Researcher: The surface in question is a patch of helices and loops on an EthD domain-containing protein from a Gammaproteobacteria bacterium, and the binder covering it is a nanobody.

The target sequence is MAKYLFLAFTNPRSAAQEDEFNQWYTQNHVVDVLNVPGFVSARRFRLAPAQFPLADQAHTLRYLALYEMETDDPAATLREVVARVGTADMQYINAFDMDTLQASLFEEIMPLVQAREVQRPPRT

The starting nanobody is EVQLVESGGGVVQPGGSLRLSCVASRIPYGLAMMAWYRQTPGNQRDWLATILNGGYKDYADSVKGRFTVSRDNAKNTVYLQMNSLRPEDTALYYCRDGLTGYWGQGTLVTVSS

Structure prediction before any mutation:
Amino acid sequence: MAKYLFLAFTNPRSAAQEDEFNQWYTQNHVVDVLNVPGFVSARRFRLAPAQFPLADQAHTLRYLALYEMETDDPAATLREVVARVGTADMQYINAFDMDTLQASLFEEIMPLVQAREVQRPPRT
Amino acid sequence: EVQLVESGGGVVQPGGSLRLSCVASRIPYGLAMMAWYRQTPGNQRDWLATILNGGYKDYADSVKGRFTVSRDNAKNTVYLQMNSLRPEDTALYYCRDGLTGYWGQGTLVTVSS
Repeated sequence: MAKYLFLAFTNPRSAAQEDEFNQWYTQNHVVDVLNVPGFVSARRFRLAPAQFPLADQAHTLRYLALYEMETDDPAATLREVVARVGTADMQYINAFDMDTLQASLFEEIMPLVQAREVQRPPRT
Repeated sequence: EVQLVESGGGVVQPGGSLRLSCVASRIPYGLAMMAWYRQTPGNQRDWLATILNGGYKDYADSVKGRFTVSRDNAKNTVYLQMNSLRPEDTALYYCRDGLTGYWGQGTLVTVSS
């Protein structure tokens, strides 16, 4: 099976709802996504204060859900996610800002490489 | 490719009602994540309402209780029922497919006495 990263960049609807958003996302939404066949793991991240200095970067999406996905048919796997959106199998709450959601699927083109595997030996 | 066509706009008195329609064609995910927006001159498009595949609906505070989003999957159509209209509801109204990012052309609503 081919390996993918499914990345969901999200915001809470408001600052007042941020704790509710994070609790729901971690405790409920991640589980609902992982229940879709083909999803194998999940991690969540918050936009860090320190950023790489590039011009014209808005950094408007403050949260990232990173899912590993393994499937022979990624389009069909994603269609199953879409089929579940808003149903009992994947319920949403008002604290989630649906308007700013961005999602992307990336195909693995290089396997995991650890830094220690590629360190150069010291010069003598 | 996706096509979204809004209709049902027009001129209405304050307190009146209108029902907007958005007919979709070539929409690869069906009506799974559909939304309504509006825009006044010189401003960004404002989100109003979203409807999801399972019937979950959410609304902007400015329209909650007055506007209702719904759909008819057999007709590939999403609706926006607008009640208790106010002069500040005057805008160009758009539907959007949230999964493909395509926009309709818009339909004009004018609320004036």

What does that patch offer?

Modeller: Nonpolar side chains, exposed backbone and some charged groups, mostly between target R79 and L101, with R13 alongside. Numbering runs sequentially along each chain, without an antibody scheme. All structures and outcomes here are computed, and none is measured.

Researcher: Take D58Q, in the binder's CDR2. What does the aspartate touch?

Modeller: That is unknown, because the starting design has no reliable placement. The swap improves predicted binding and enters the parent sequence, our running best. Q58 lies against target R13 and M98 and hydrogen bonds to the backbone of F96 and M98. Its longer reach and its amide, which can donate hydrogen bonds, probably suit that exposed backbone.

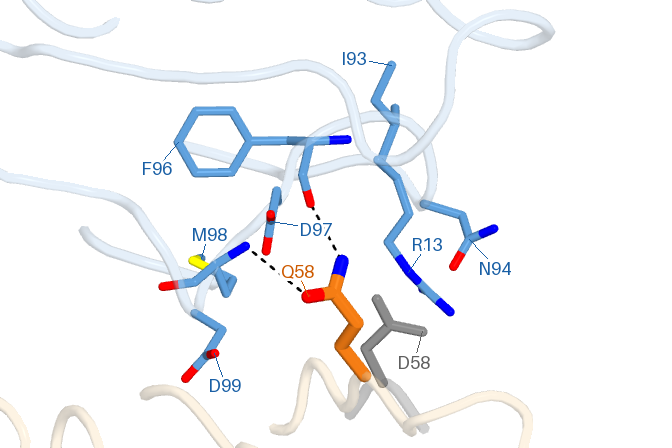
D58Q near target R13, F96 and M98, with the old side chain gray, the new one orange and target residues blue. Only one of the repeated predictions is pictured each time, with dashes for its possible hydrogen bonds; a bond that most other predictions lack is treated as absent in the text.

Researcher: What about G54F? That CDR2 glycine only grazes target G86 and T87.

Modeller: It scores far below the parent sequence, with no dependable pose. There may be no room for a ring beside that loop.

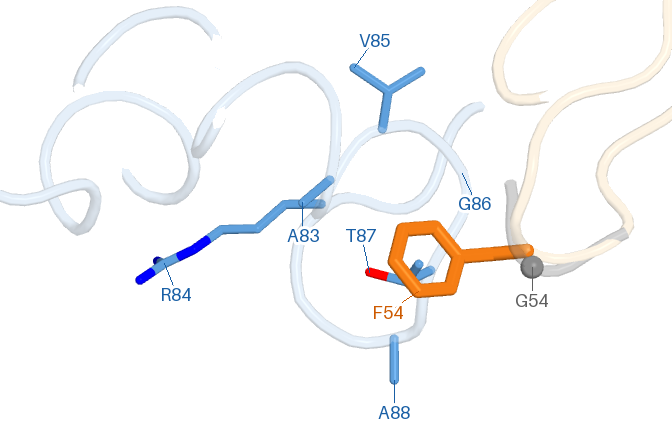
G54F laid onto the parent's pose, beside target G86 and T87.

Researcher: And L52Y/N53L? In CDR2, L52 rests against target V85, G86, Y92 and M98, while N53 hydrogen bonds to the backbone of V82 and A83.

Modeller: The predicted effect is strongly negative, and the placement becomes uncertain. Tyrosine could crowd the leucine's site, and leucine lacks asparagine's amide, but their effects cannot be separated here.

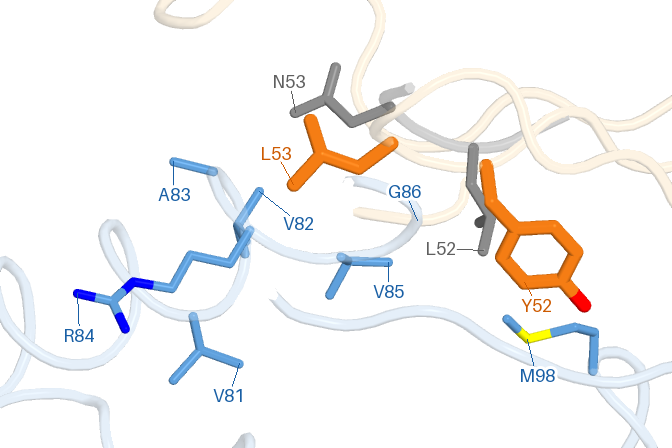
L52Y/N53L laid onto the parent's pose, near target V82, A83, V85 and M98.

Researcher: Y56, also in CDR2, leans on target Y92 and hydrogen bonds to the backbone of I93. How does Y56R fare?

Modeller: It is expected to be a much weaker binder, with no settled pose. A flexible, charged chain is probably a poor substitute for a ring against Y92.

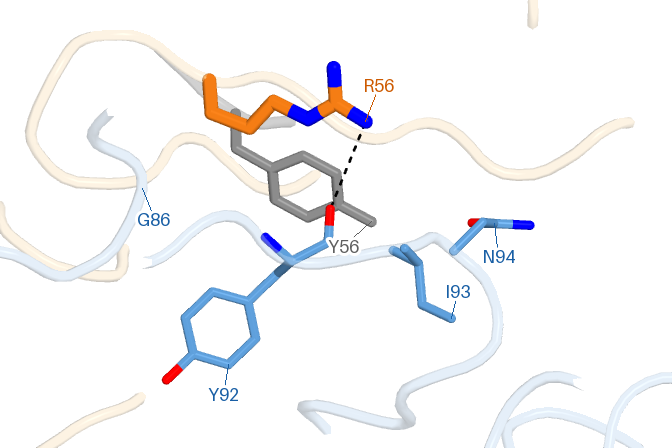
Y56R near target Y92, I93 and N94.

Researcher: Does G54K change things at the light contact with target G86 and T87?

Modeller: Predicted binding is sharply reduced, and no trustworthy pose emerges. Lysine fares like phenylalanine, which points to size or backbone shape more than charge.

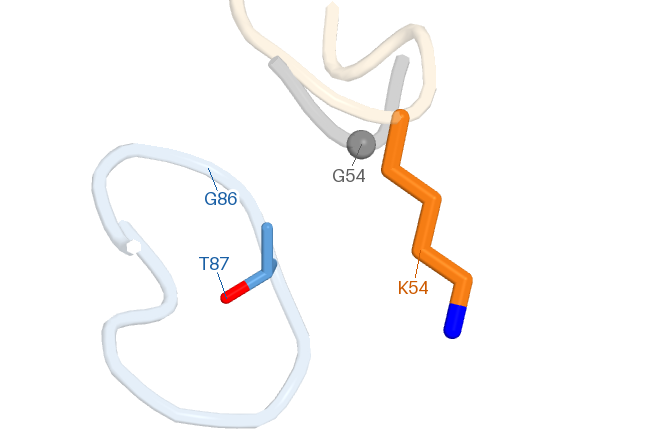
G54K beside target G86 and T87.

Researcher: Y56F removes the hydroxyl from the ring that meets target Y92 and I93. What follows?

Modeller: This design is predicted to bind more tightly and becomes the parent sequence. F56 loses the hydrogen bond to I93 but nestles against Y92, I93 and N94. Binder Q58 gains a bond to the backbone of target N94, while binder N53 loses its bond to A83. The ring's fit seems to matter more than the hydroxyl.

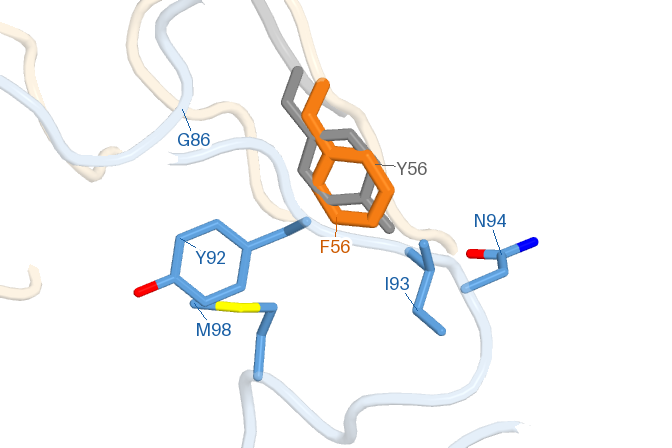
Y56F among target Y92, I93, N94 and M98.

Researcher: Consider F56L/Y59D. F56 contacts target Y92, I93 and N94, and Y59 in CDR2 bonds to R13 through its own backbone.

Modeller: The pair scores well below the parent sequence. L56 touches Y92, I93 and M98, and D59 keeps the backbone bond. However, binder W47 loses contact with target R13, and binder N53 its bond to V82. Either swap could have shifted the interface.

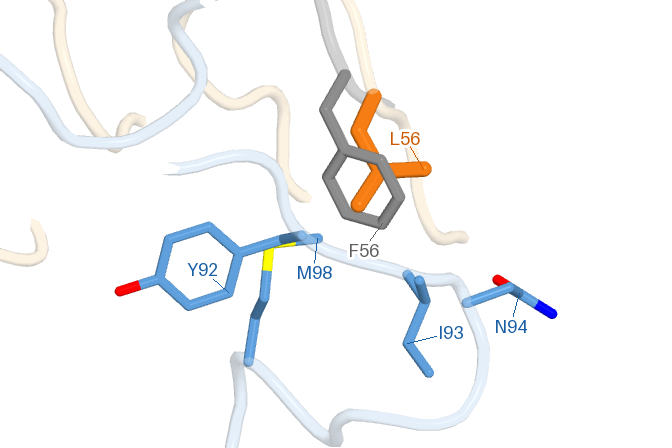
F56L near target Y92, I93, N94 and M98.

Researcher: N53 in the parent sequence hydrogen bonds to the backbone of target V82. What does N53Y do?

Modeller: It has a large negative predicted effect. Tyrosine loses that bond and merely brushes V85 and T87, so the ring apparently finds little to compensate.

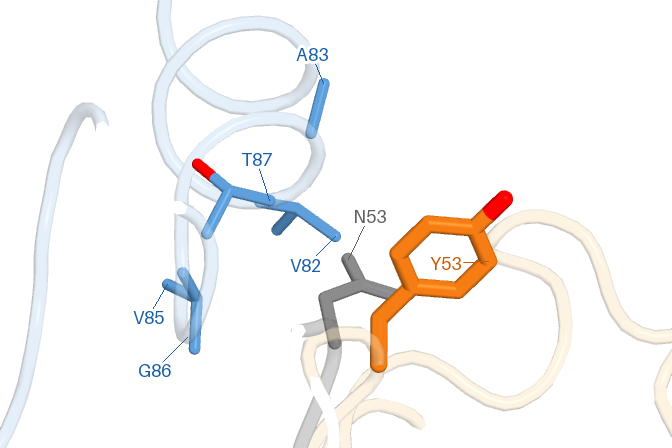
N53Y near target V82, V85 and T87.

Researcher: And N53I, replacing the same bond donor with a branched side chain?

Modeller: Predicted binding is reduced. I53 sits against target V85, and binder G54 gains a backbone-to-backbone bond with that residue. These gains seem not to repay the lost bond to V82.

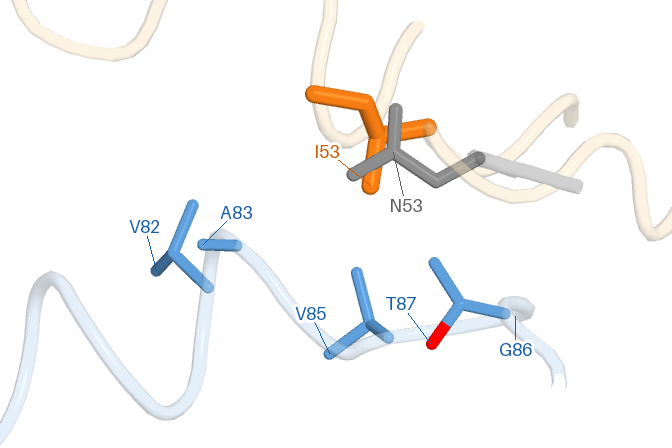
N53I near target V82, A83 and V85.

Researcher: What happens with L52R, where leucine contacts target V85, G86, Y92 and M98?

Modeller: The design is predicted to bind far more weakly and cannot be placed reliably. Burying a long, charged side chain among those largely nonpolar residues is probably costly.

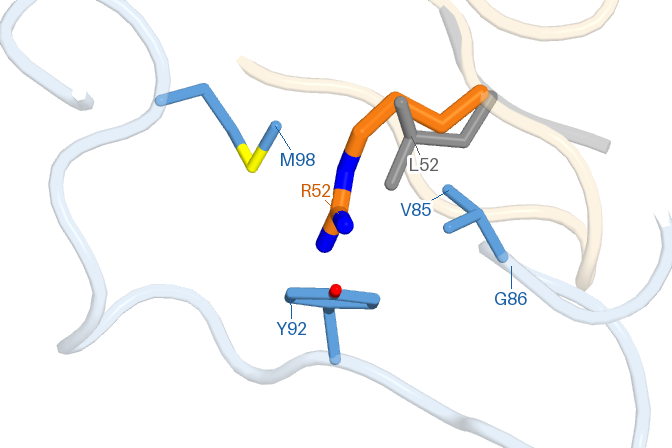
L52R laid onto the parent's pose, among target V85, G86, Y92 and M98.

Researcher: How about Q58V? The glutamine touches target R13 and M98 and bonds to the backbone of N94, F96 and M98.

Modeller: It scores far below the parent sequence. Valine only contacts N94, though binder N53 gains a backbone-to-backbone bond with target V85. Short and nonpolar, valine cannot supply glutamine's hydrogen bonds, which likely explains the drop.

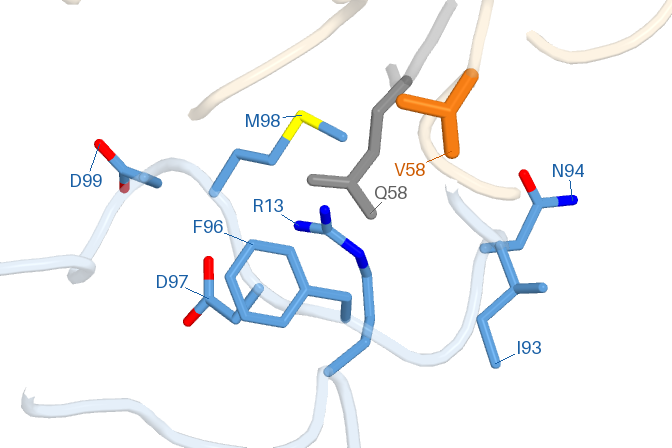
Q58V near target R13, N94, F96 and M98.

Researcher: G54W puts tryptophan where glycine skims target G86 and T87. What is the result?

Modeller: A much weaker binder is expected, without a convincing pose. As with phenylalanine and lysine, the site may lack space, or the turn may need glycine's backbone freedom.

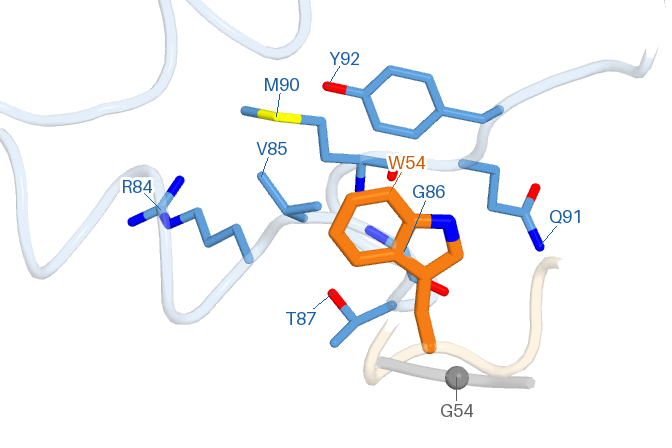
G54W laid onto the parent's pose, near target G86, T87 and Y92.

Researcher: What of N53M, a flexible chain in place of the amide bonded to target V82?

Modeller: The predicted effect is negative. Methionine makes only glancing contact with target A83, V85 and T87. Like tyrosine and isoleucine, it gives up the bond to V82, the probable cost.

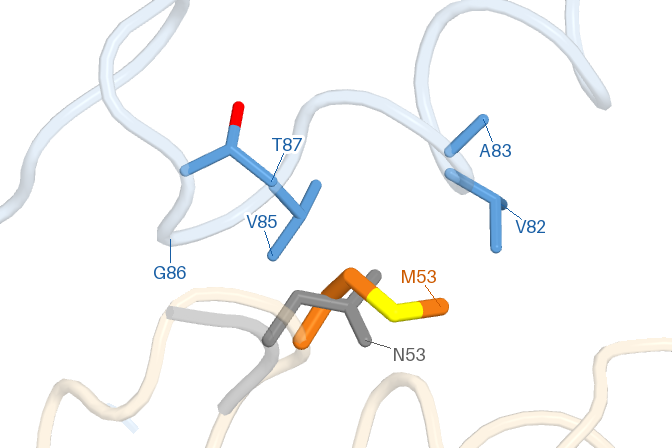
N53M near target A83, V85 and T87.

Researcher: G55 in CDR2 has only a faint contact with target G86. How does G55P compare?

Modeller: It scores above the parent sequence and is carried forward. Proline's contact with G86 is just as faint, so that does not explain the gain. Binder F56 now also reaches target M98, perhaps because proline holds the loop in a suitable shape.

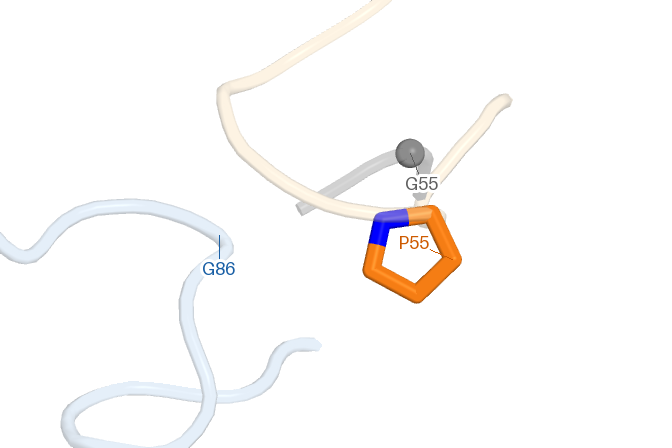
G55P beside target G86.

Researcher: And P55V/L99W? The proline grazes target G86, and binder L99 in CDR3 rests on target V82.

Modeller: Predicted binding is greatly reduced, and the pose is left in doubt. Valine might relax the loop, or tryptophan might be too bulky beside V82, but neither is isolated.

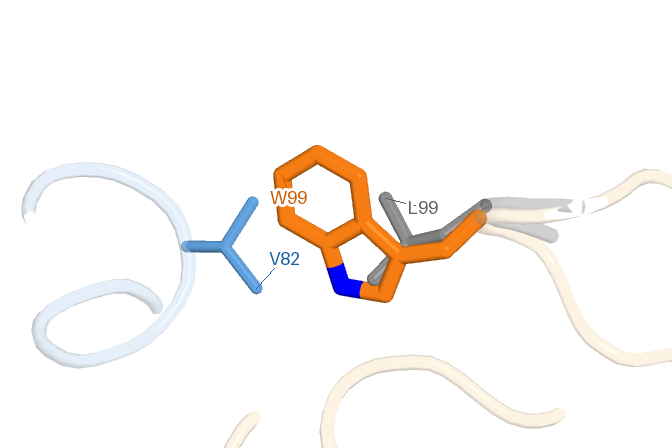
L99W laid onto the parent's pose, beside target V82.

Researcher: Take G98R/L99I, both in CDR3. Binder G98 has no consistent contact, and L99 touches target V82.

Modeller: This is expected to be a stronger binder, and both swaps join the parent sequence. Binder R98 lies against target D99, forms a salt bridge with it, and hydrogen bonds to the backbone of target M98, D99 and L101. Binder I99 keeps the V82 contact. Arginine suits such an acidic, backbone-rich spot, although the gain can only be assigned to the pair.

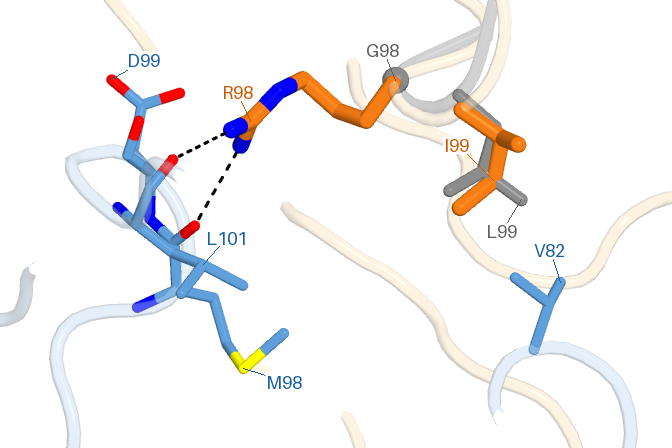
G98R/L99I near target V82, M98, D99 and L101.

Researcher: What about Y29F/N53D? Y29 in CDR1 lies against target R79 and V82, and N53 now bonds to the backbone of V82, A83 and V85.

Modeller: The design is predicted to bind more weakly. F29 keeps the same partners, but D53 loses those bonds and hardly reaches V85, and binder Q58 loses its close fit against target M98. Aspartate's inability to donate hydrogen bonds is a plausible cause, though Y29F may contribute.

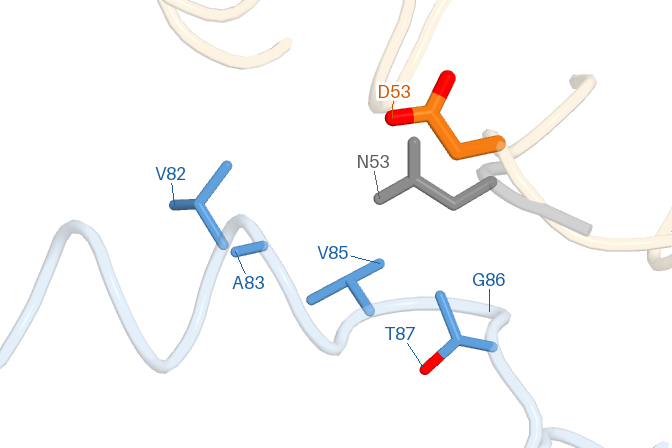
N53D near target V82, A83 and V85.

Researcher: Which design is best overall?

Modeller: The one carrying G55P/Y56F/D58Q/G98R/L99I. It scores far above the start and has a confidently predicted interface.

Its sequence is EVQLVESGGGVVQPGGSLRLSCVASRIPYGLAMMAWYRQTPGNQRDWLATILNGPFKQYADSVKGRFTVSRDNAKNTVYLQMNSLRPEDTALYYCRDRITGYWGQGTLVTVSS

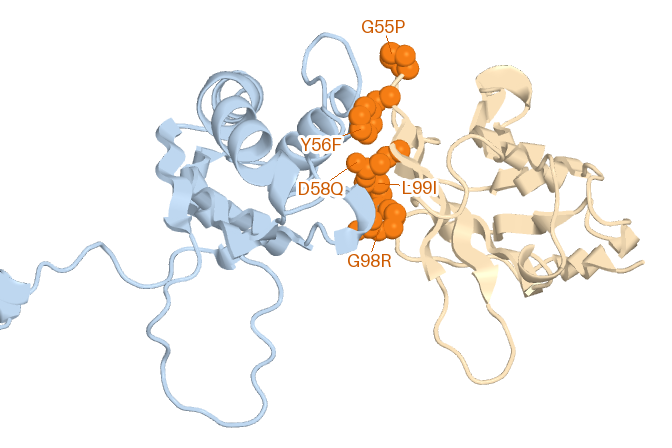
The final complex, with the target pale blue, the binder pale orange and side chains that differ from the start as orange spheres.

Researcher: So what does this target want from a binder?

Modeller: The predictions favor a nonpolar centre flanked by hydrogen bond donors, carried largely by CDR2. Binder L52 and F56 cover target Y92 and M98, with binder M33 and T50 also against M98. The amides of binder N53 and Q58 bond to exposed target backbone, around V82 to V85 and N94 to M98 respectively. Glycine is favored at binder position 54 and proline at 55.

At the edges, binder Y29 and I99 cover target V82. Target D99 meets binder R98, Y37 and W47, while target R13 meets W47, the backbone of Y59 and a salt bridge from D61. Apart from the joint swap at 98 and 99, these edge contacts have no swap that supports their importance.

The predictions argue against large side chains at 54, arginine at 52 or 56, and trading away the amides at 53 and 58, even for new nonpolar contact.